The binder covers a surface of mycothiol acetyltransferase where helices, strands and loops meet, and where charged side chains lie among aromatic and aliphatic ones. Every structure and binding outcome here is a computer prediction, with no experimental measurement behind it.

Target sequence: MDTSAGAERTGPTRVVPGTGSGRPLGWSLRSAEPSDVEVIAELRATVMRPDLERLGRFDECRVRQRLRDSFSPRHTSVIVADGAFAGCVTVRPAEDGRWLEHFYLAPHLQGRGLGSAVLRALLHRTDADGVPVRLNVLQGSAARRLYERYGFTVEAQDPIDVYMMRRPGAGTPGR

Starting design, a 63-residue minibinder: MIRIISMLPEEEEKKLEKLAEKLAKLIKEGKITPKQAYKILRKHGYNKGKARYVVYVILDALE

This is the structural model for those sequences.
Amino acid sequence: MDTSAGAERTGPTRVVPGTGSGRPLGWSLRSAEPSDVEVIAELRATVMRPDLERLGRFDECRVRQRLRDSFSPRHTSVIVADGAFAGCVTVRPAEDGRWLEHFYLAPHLQGRGLGSAVLRALLHRTDADGVPVRLNVLQGSAARRLYERYGFTVEAQDPIDVYMMRRPGAGTPGR
Amino acid sequence: MIRIISMLPEEEEKKLEKLAEKLAKLIKEGKITPKQAYKILRKHGYNKGKARYVVYVILDALE
């Protein structure tokens, strides 16, 4: 229900599978460029705002500046759908796996299966590489349920952050 | 500079960033290992997930 909607109004990521009928949404990934930083910072502010406000942590400048400070075009893909900017995702190598960060979708494209499609493609790659994937979500974020559906489990948490990990080959819905 | 993508209160975030800067310097100088940095973070009260995340950020910044 909530997780099946998959639409992430907040949290680091996410769009639900489409509602069934109609043609599939065409999408692709391109490498991010330094000039993408501002559109991604704005997107972060938009999608993270509800969860950050609920936790008492939303700050207009800080939410944008933290993206700018951590932005890595080299490790970031821009999601393009219908020929337009649709979101982003960062996957960085780490000592023993990959970190999935900054997975955001434009609000008008949520609920159409885009986030699940992108997530499946990313996890197919990391499974082929034989590596675990780590991420965090805010406490209370609807994104947690979606990641759990794709085989992520909680490694640790505190009042603000939930840290999750997926072993390669962990459960993937369908297929 | 080492930036932690964290929603900690600002004062706590600054403390963590300063500690991460110190640990990064010590790793770069070969004085501690990443495992030792992780243990130091745990001693400061950070849970396993957060300590692991901070070490990841440190190592990424040093590459």

Q: Binder K50, in helix 3, forms salt bridges with target D158 and D161 and lies against Y163. What does K50F do?

A: The design is predicted to bind far worse, and cannot be placed reliably on the target. Phenylalanine could lie against a tyrosine, but it has no charge to offer the aspartates, which is probably the trouble.

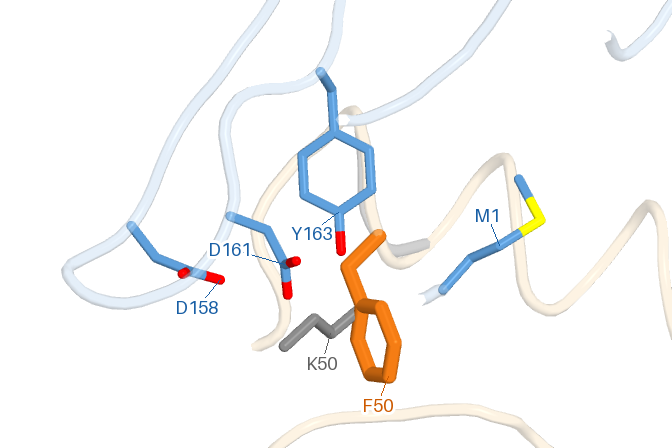
K50F near target D158, D161 and Y163, with the old side chain gray, the new one orange and target residues blue. In every panel, a dashed line is a polar contact in that particular model; some don't hold up in repeat predictions, and the text doesn't count them.

Q: Binder G49, also in helix 3, grazes target A156 and Y163. How does G49V fare?

A: It ranks far lower, with no dependable binding mode. Glycine lets a helix approach a surface closely, and a branched side chain may prevent that.

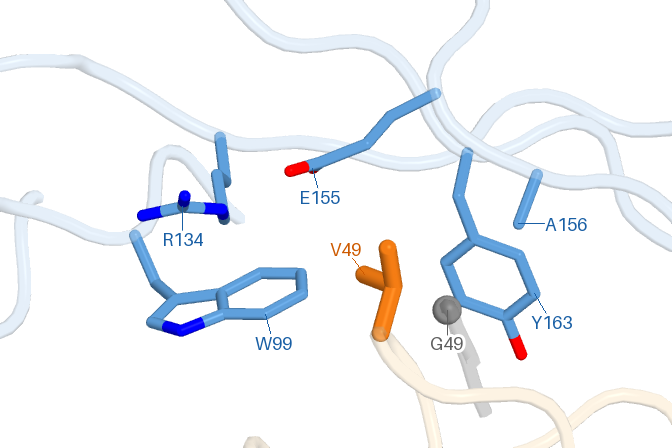
G49V with target W99, A156 and Y163.

Q: Binder L8 brushes target R57 and R62, E10 brushes R62, and K50 pairs with the aspartates. What follows from L8A, E10F and K50E together?

A: The modelled interface deteriorates sharply, leaving the binder's position uncertain. Repulsion between E50 and the aspartates is a plausible cause, though the other replacements may contribute.

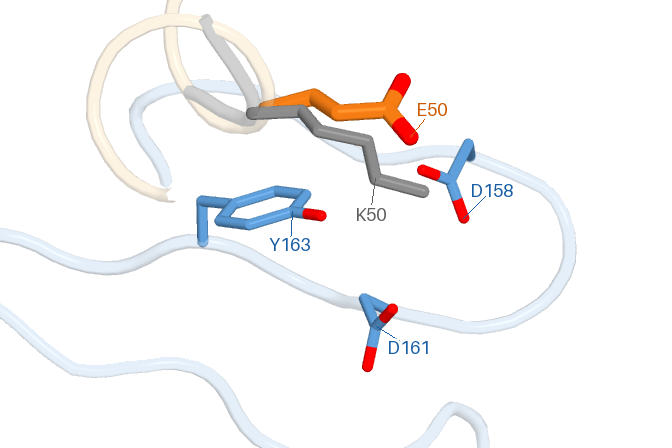
K50E with target D158, D161 and Y163.

Q: Binder R3 forms a salt bridge with target D69 and sits near the like-charged R66, while K48 and G49 lightly touch A156. What about R3Y, K48L and G49M?

A: This design ranks far lower and has no trustworthy placement. Crowding at position 49 would fit the valine result, but the replacements cannot be separated.

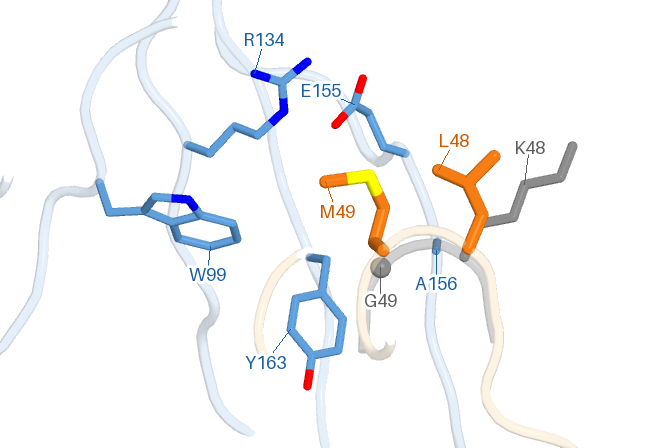
G49M and K48L with target W99, E155, A156 and Y163.

Q: What if R3T alone replaces that binder arginine between target R66 and D69?

A: The ranking hardly moves. The binder shifts, and T3 rests against both residues. Losing an attraction and a repulsion together may roughly cancel.

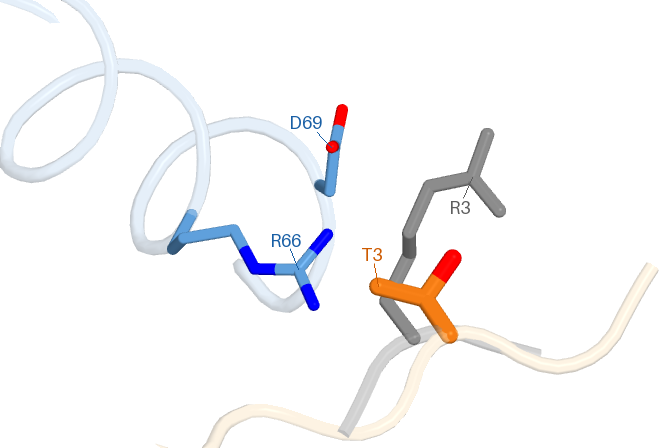
R3T with target R66 and D69.

Q: Binder I4, in the N-terminal loop, only skims target R66. What does I4L change?

A: It is predicted to bind better and becomes the best design so far. L4 makes a backbone hydrogen bond to R66, and the loop rearranges: binder I5 meets target H102 and S6 bonds to D161, while the R3 bridge to D69 and the M7 backbone bond to R57 go. Removing isoleucine's branch next to the backbone may let the loop settle more comfortably.

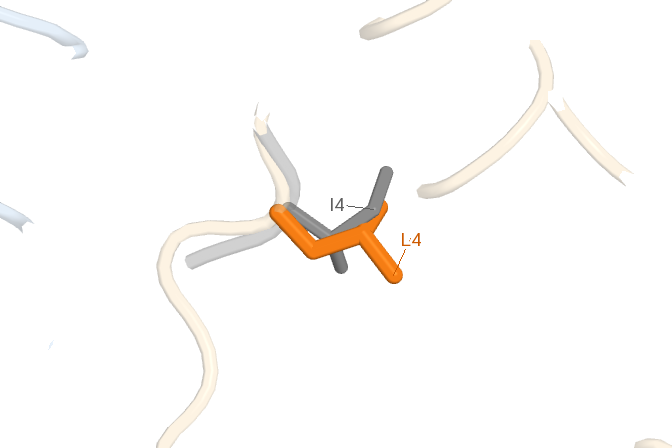
I4L, with no target residue close enough to be drawn.

Q: With L4 in place, binder M7 touches target L52, R62 and V63, E13 bridges to R62 and R66, and N47 rests on A156. How do M7Y, E13G and N47V perform?

A: The design ranks lower. Y7 hydrogen-bonds to target R44 and contacts L52, R57 and L138, V47 lies along A156 to D158, and G13 has no lasting contact. Glycine may destabilize helix 1, but no single replacement can be blamed.

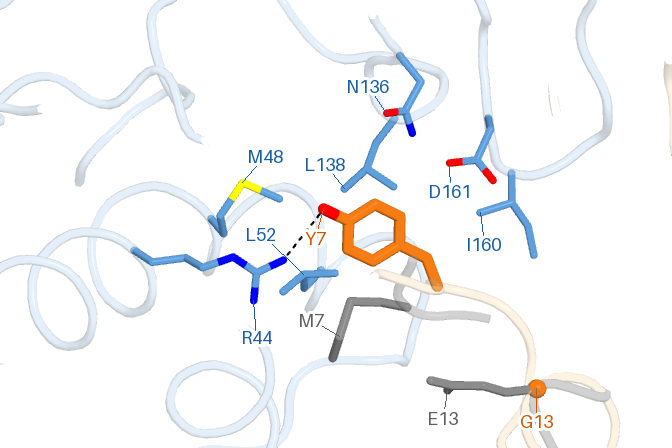
M7Y and E13G with target R44, M48, L52 and L138.

Q: Binder N47 sits in a loop against target A156. What happens with N47H alone?

A: Predicted binding is worse. H47 leaves A156, hydrogen-bonds to target D158 and touches Y163. These contacts look reasonable and do not explain the decline.

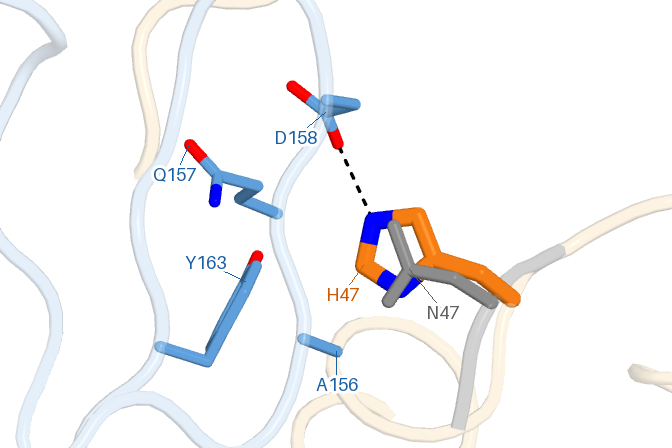
N47H with target A156, D158 and Y163.

Q: In the best design so far, binder K50 bridges to target D158 and lies against Y163. Where does K50L rank?

A: Far lower. Leucine keeps the Y163 contact but loses the salt bridge. Together with the phenylalanine result, this suggests that nonpolar contact cannot substitute for the positive charge.

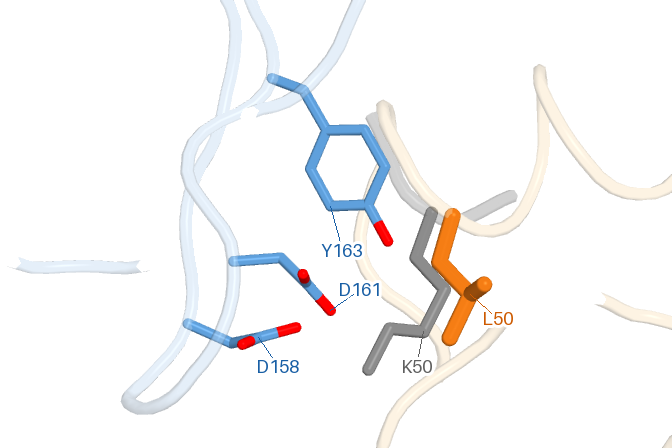
K50L with target D158, D161 and Y163.

Q: Binder L4 holds target R66 through a backbone hydrogen bond. What is the effect of L4E?

A: Predicted binding is about the same, so L4 stays. E4 gives up that bond but still touches R66 and forms a salt bridge with target R44. The loop apparently has alternative arrangements of similar value.

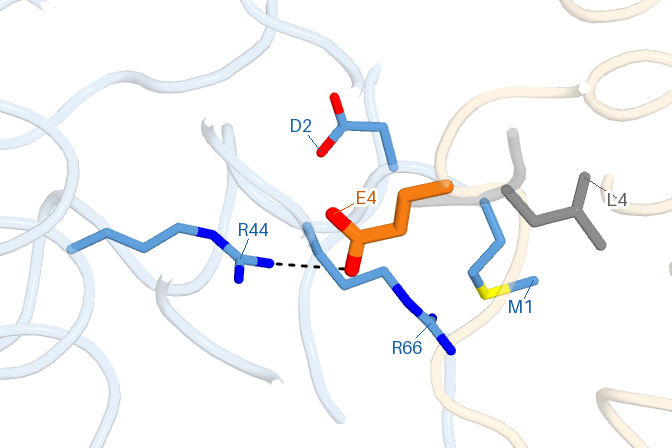
L4E with target R44 and R66.

Q: Binder L8 has a backbone hydrogen bond to target R62, E13 bridges to R62 and R66, and R52 bridges to E155 beside the like-charged R134. What comes of L8P, E13M and R52L?

A: The modelled interface deteriorates greatly. P8 merely grazes target R57, M13 touches R66, and L52 rests on R134. Proline has no backbone NH to donate, and neither methionine nor leucine can form a salt bridge, so any of these losses could matter.

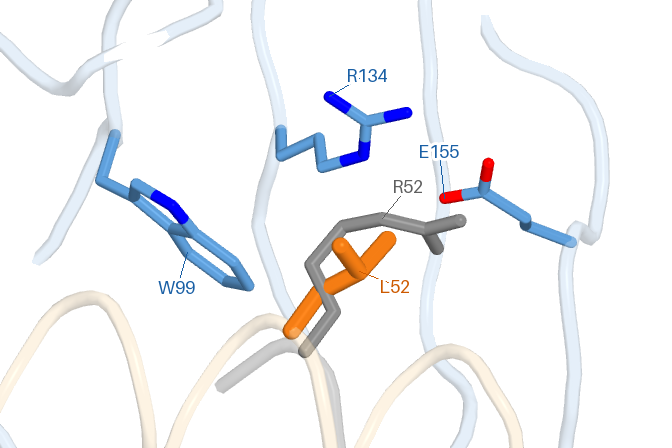
R52L with target W99, R134 and E155.

Q: Binder I5 touches target E101 and H102, and M7 touches L52, R62 and V63. Binder Y56 lies against R92, A94 and W99 and hydrogen-bonds to E101. How do I5D, M7F and Y56H fare?

A: The design is predicted to bind far better, and all three carry forward into the best design so far. D5 forms a salt bridge with target R44. F7 nestles among R44, M48, L52 and V63, with a backbone hydrogen bond to R57, while H56 keeps most of tyrosine's contacts. Binder S6 also gains a backbone bond to R62, and N47 a hydrogen bond to D158. An acid facing arginine and a ring in a largely nonpolar pocket are both plausible gains, though this design cannot apportion credit.

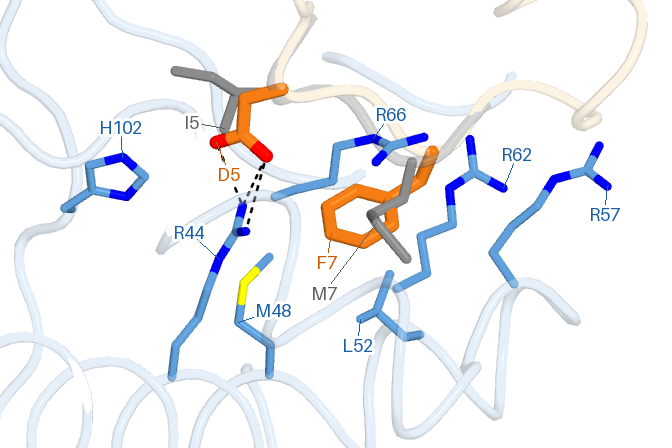
M7F and I5D with target R44, M48, L52 and R57.

Q: Binder H56 contacts target R92, A94 and W99 and bonds to E101. What does restoring tyrosine, H56Y, do?

A: The rank is essentially unchanged, and H56 stays. Y56 makes much the same contacts. The preceding gain therefore probably comes from I5D, M7F or both.

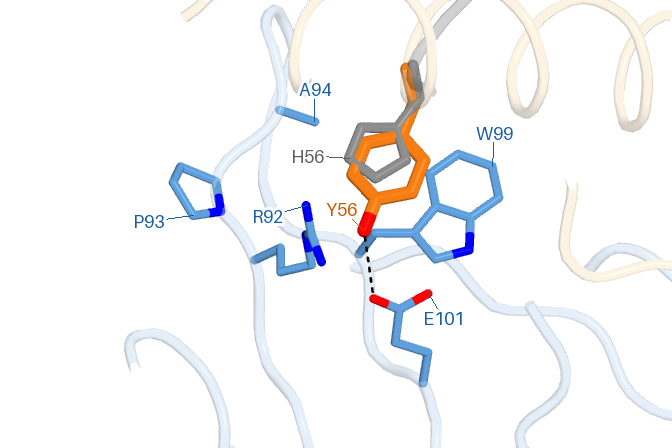
H56Y with target R92, A94, W99 and E101.

Q: Binder G49 now lightly touches target W99, A156 and Y163. What is the result of G49W?

A: Predicted binding is far worse. W49 contacts target W99, N136 and Y163, but binder N47 and H56 lose their hydrogen bonds and K50 leaves Y163. The bulk seems to push helix 3 out of position, consistent with the valine and methionine designs.

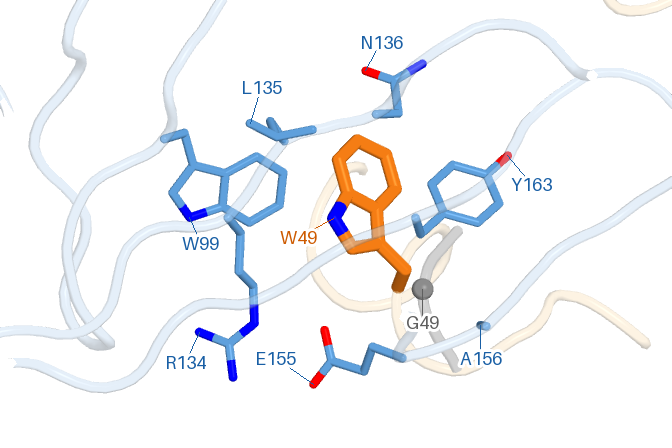
G49W with target W99, N136 and Y163.

Q: Binder H56 hydrogen-bonds to target E101 next to R92. How does H56R compare?

A: It ranks about level, so histidine remains. R56 forms a salt bridge with E101 and still touches W99, but puts positive charge beside R92, which may offset the attraction.

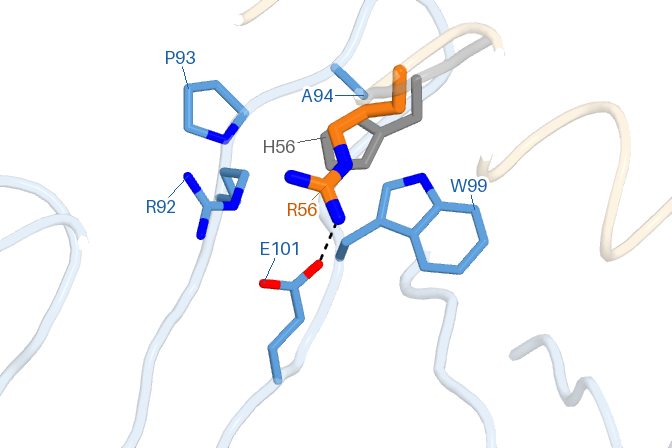
H56R with target R92, W99 and E101.

Q: Binder E13, in helix 1, bridges to target R62 and R66. What does E13Q do?

A: The modelled interface neither improves nor deteriorates appreciably, and E13 stays. Q13 only brushes R66 and the binder's backbone bonds to R62 go, but binder E10 picks up a salt bridge with R62, perhaps compensating. Loss of this charge alone is thus unlikely to explain the designs containing E13G or E13M.

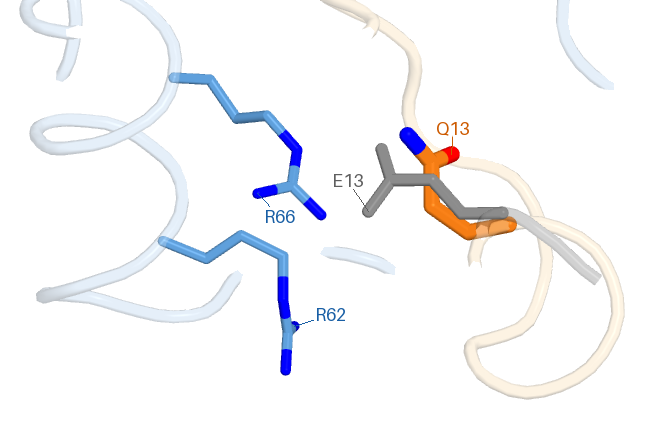
E13Q with target R62 and R66.

The best design overall carries I4L, I5D, M7F and Y56H. It ranks far higher than the start, and its interface is predicted with confidence.

Final design: MIRLDSFLPEEEEKKLEKLAEKLAKLIKEGKITPKQAYKILRKHGYNKGKARYVVHVILDALE

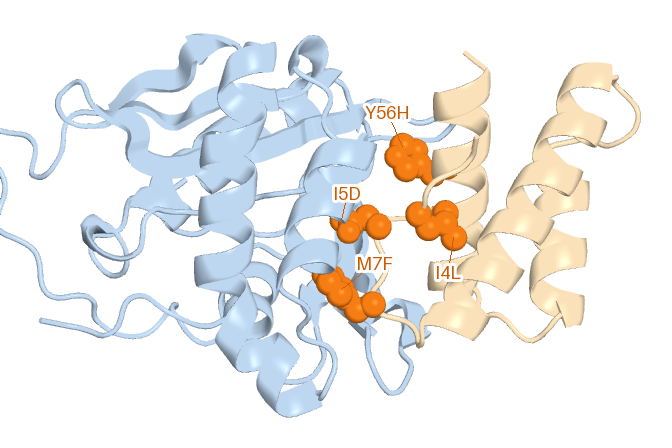
The whole final complex, target pale blue and binder pale orange, with side chains that differ from the start as orange spheres.

The predictions favor a binder that holds this target with both its N-terminal loop and helix 3. In the loop, they favor aspartate at position 5 facing target R44 together with phenylalanine at 7 among M48, L52 and V63, although their separate contributions are unknown. Backbone hydrogen bonds tie this loop to target R57, R62 and R66. Leucine ranks above isoleucine at position 4, and glutamate does about as well as leucine.

In helix 3, the clearest preferences are glycine at 49, close to target A156 and Y163, and lysine at 50, facing D158 and D161. Binder R52, Y53 and D60 meet target E155, W99 and R92 respectively, but none is tested alone. Position 56 accepts histidine, tyrosine or arginine, each able to lie against W99 and bond with E101. Threonine at 3 and glutamine at 13 are tolerated where tried.

The predictions argue against added bulk at 49, uncharged or acidic side chains at 50 and, less strongly, histidine at 47. A new contact is no guarantee of better predicted binding, especially when making it displaces others.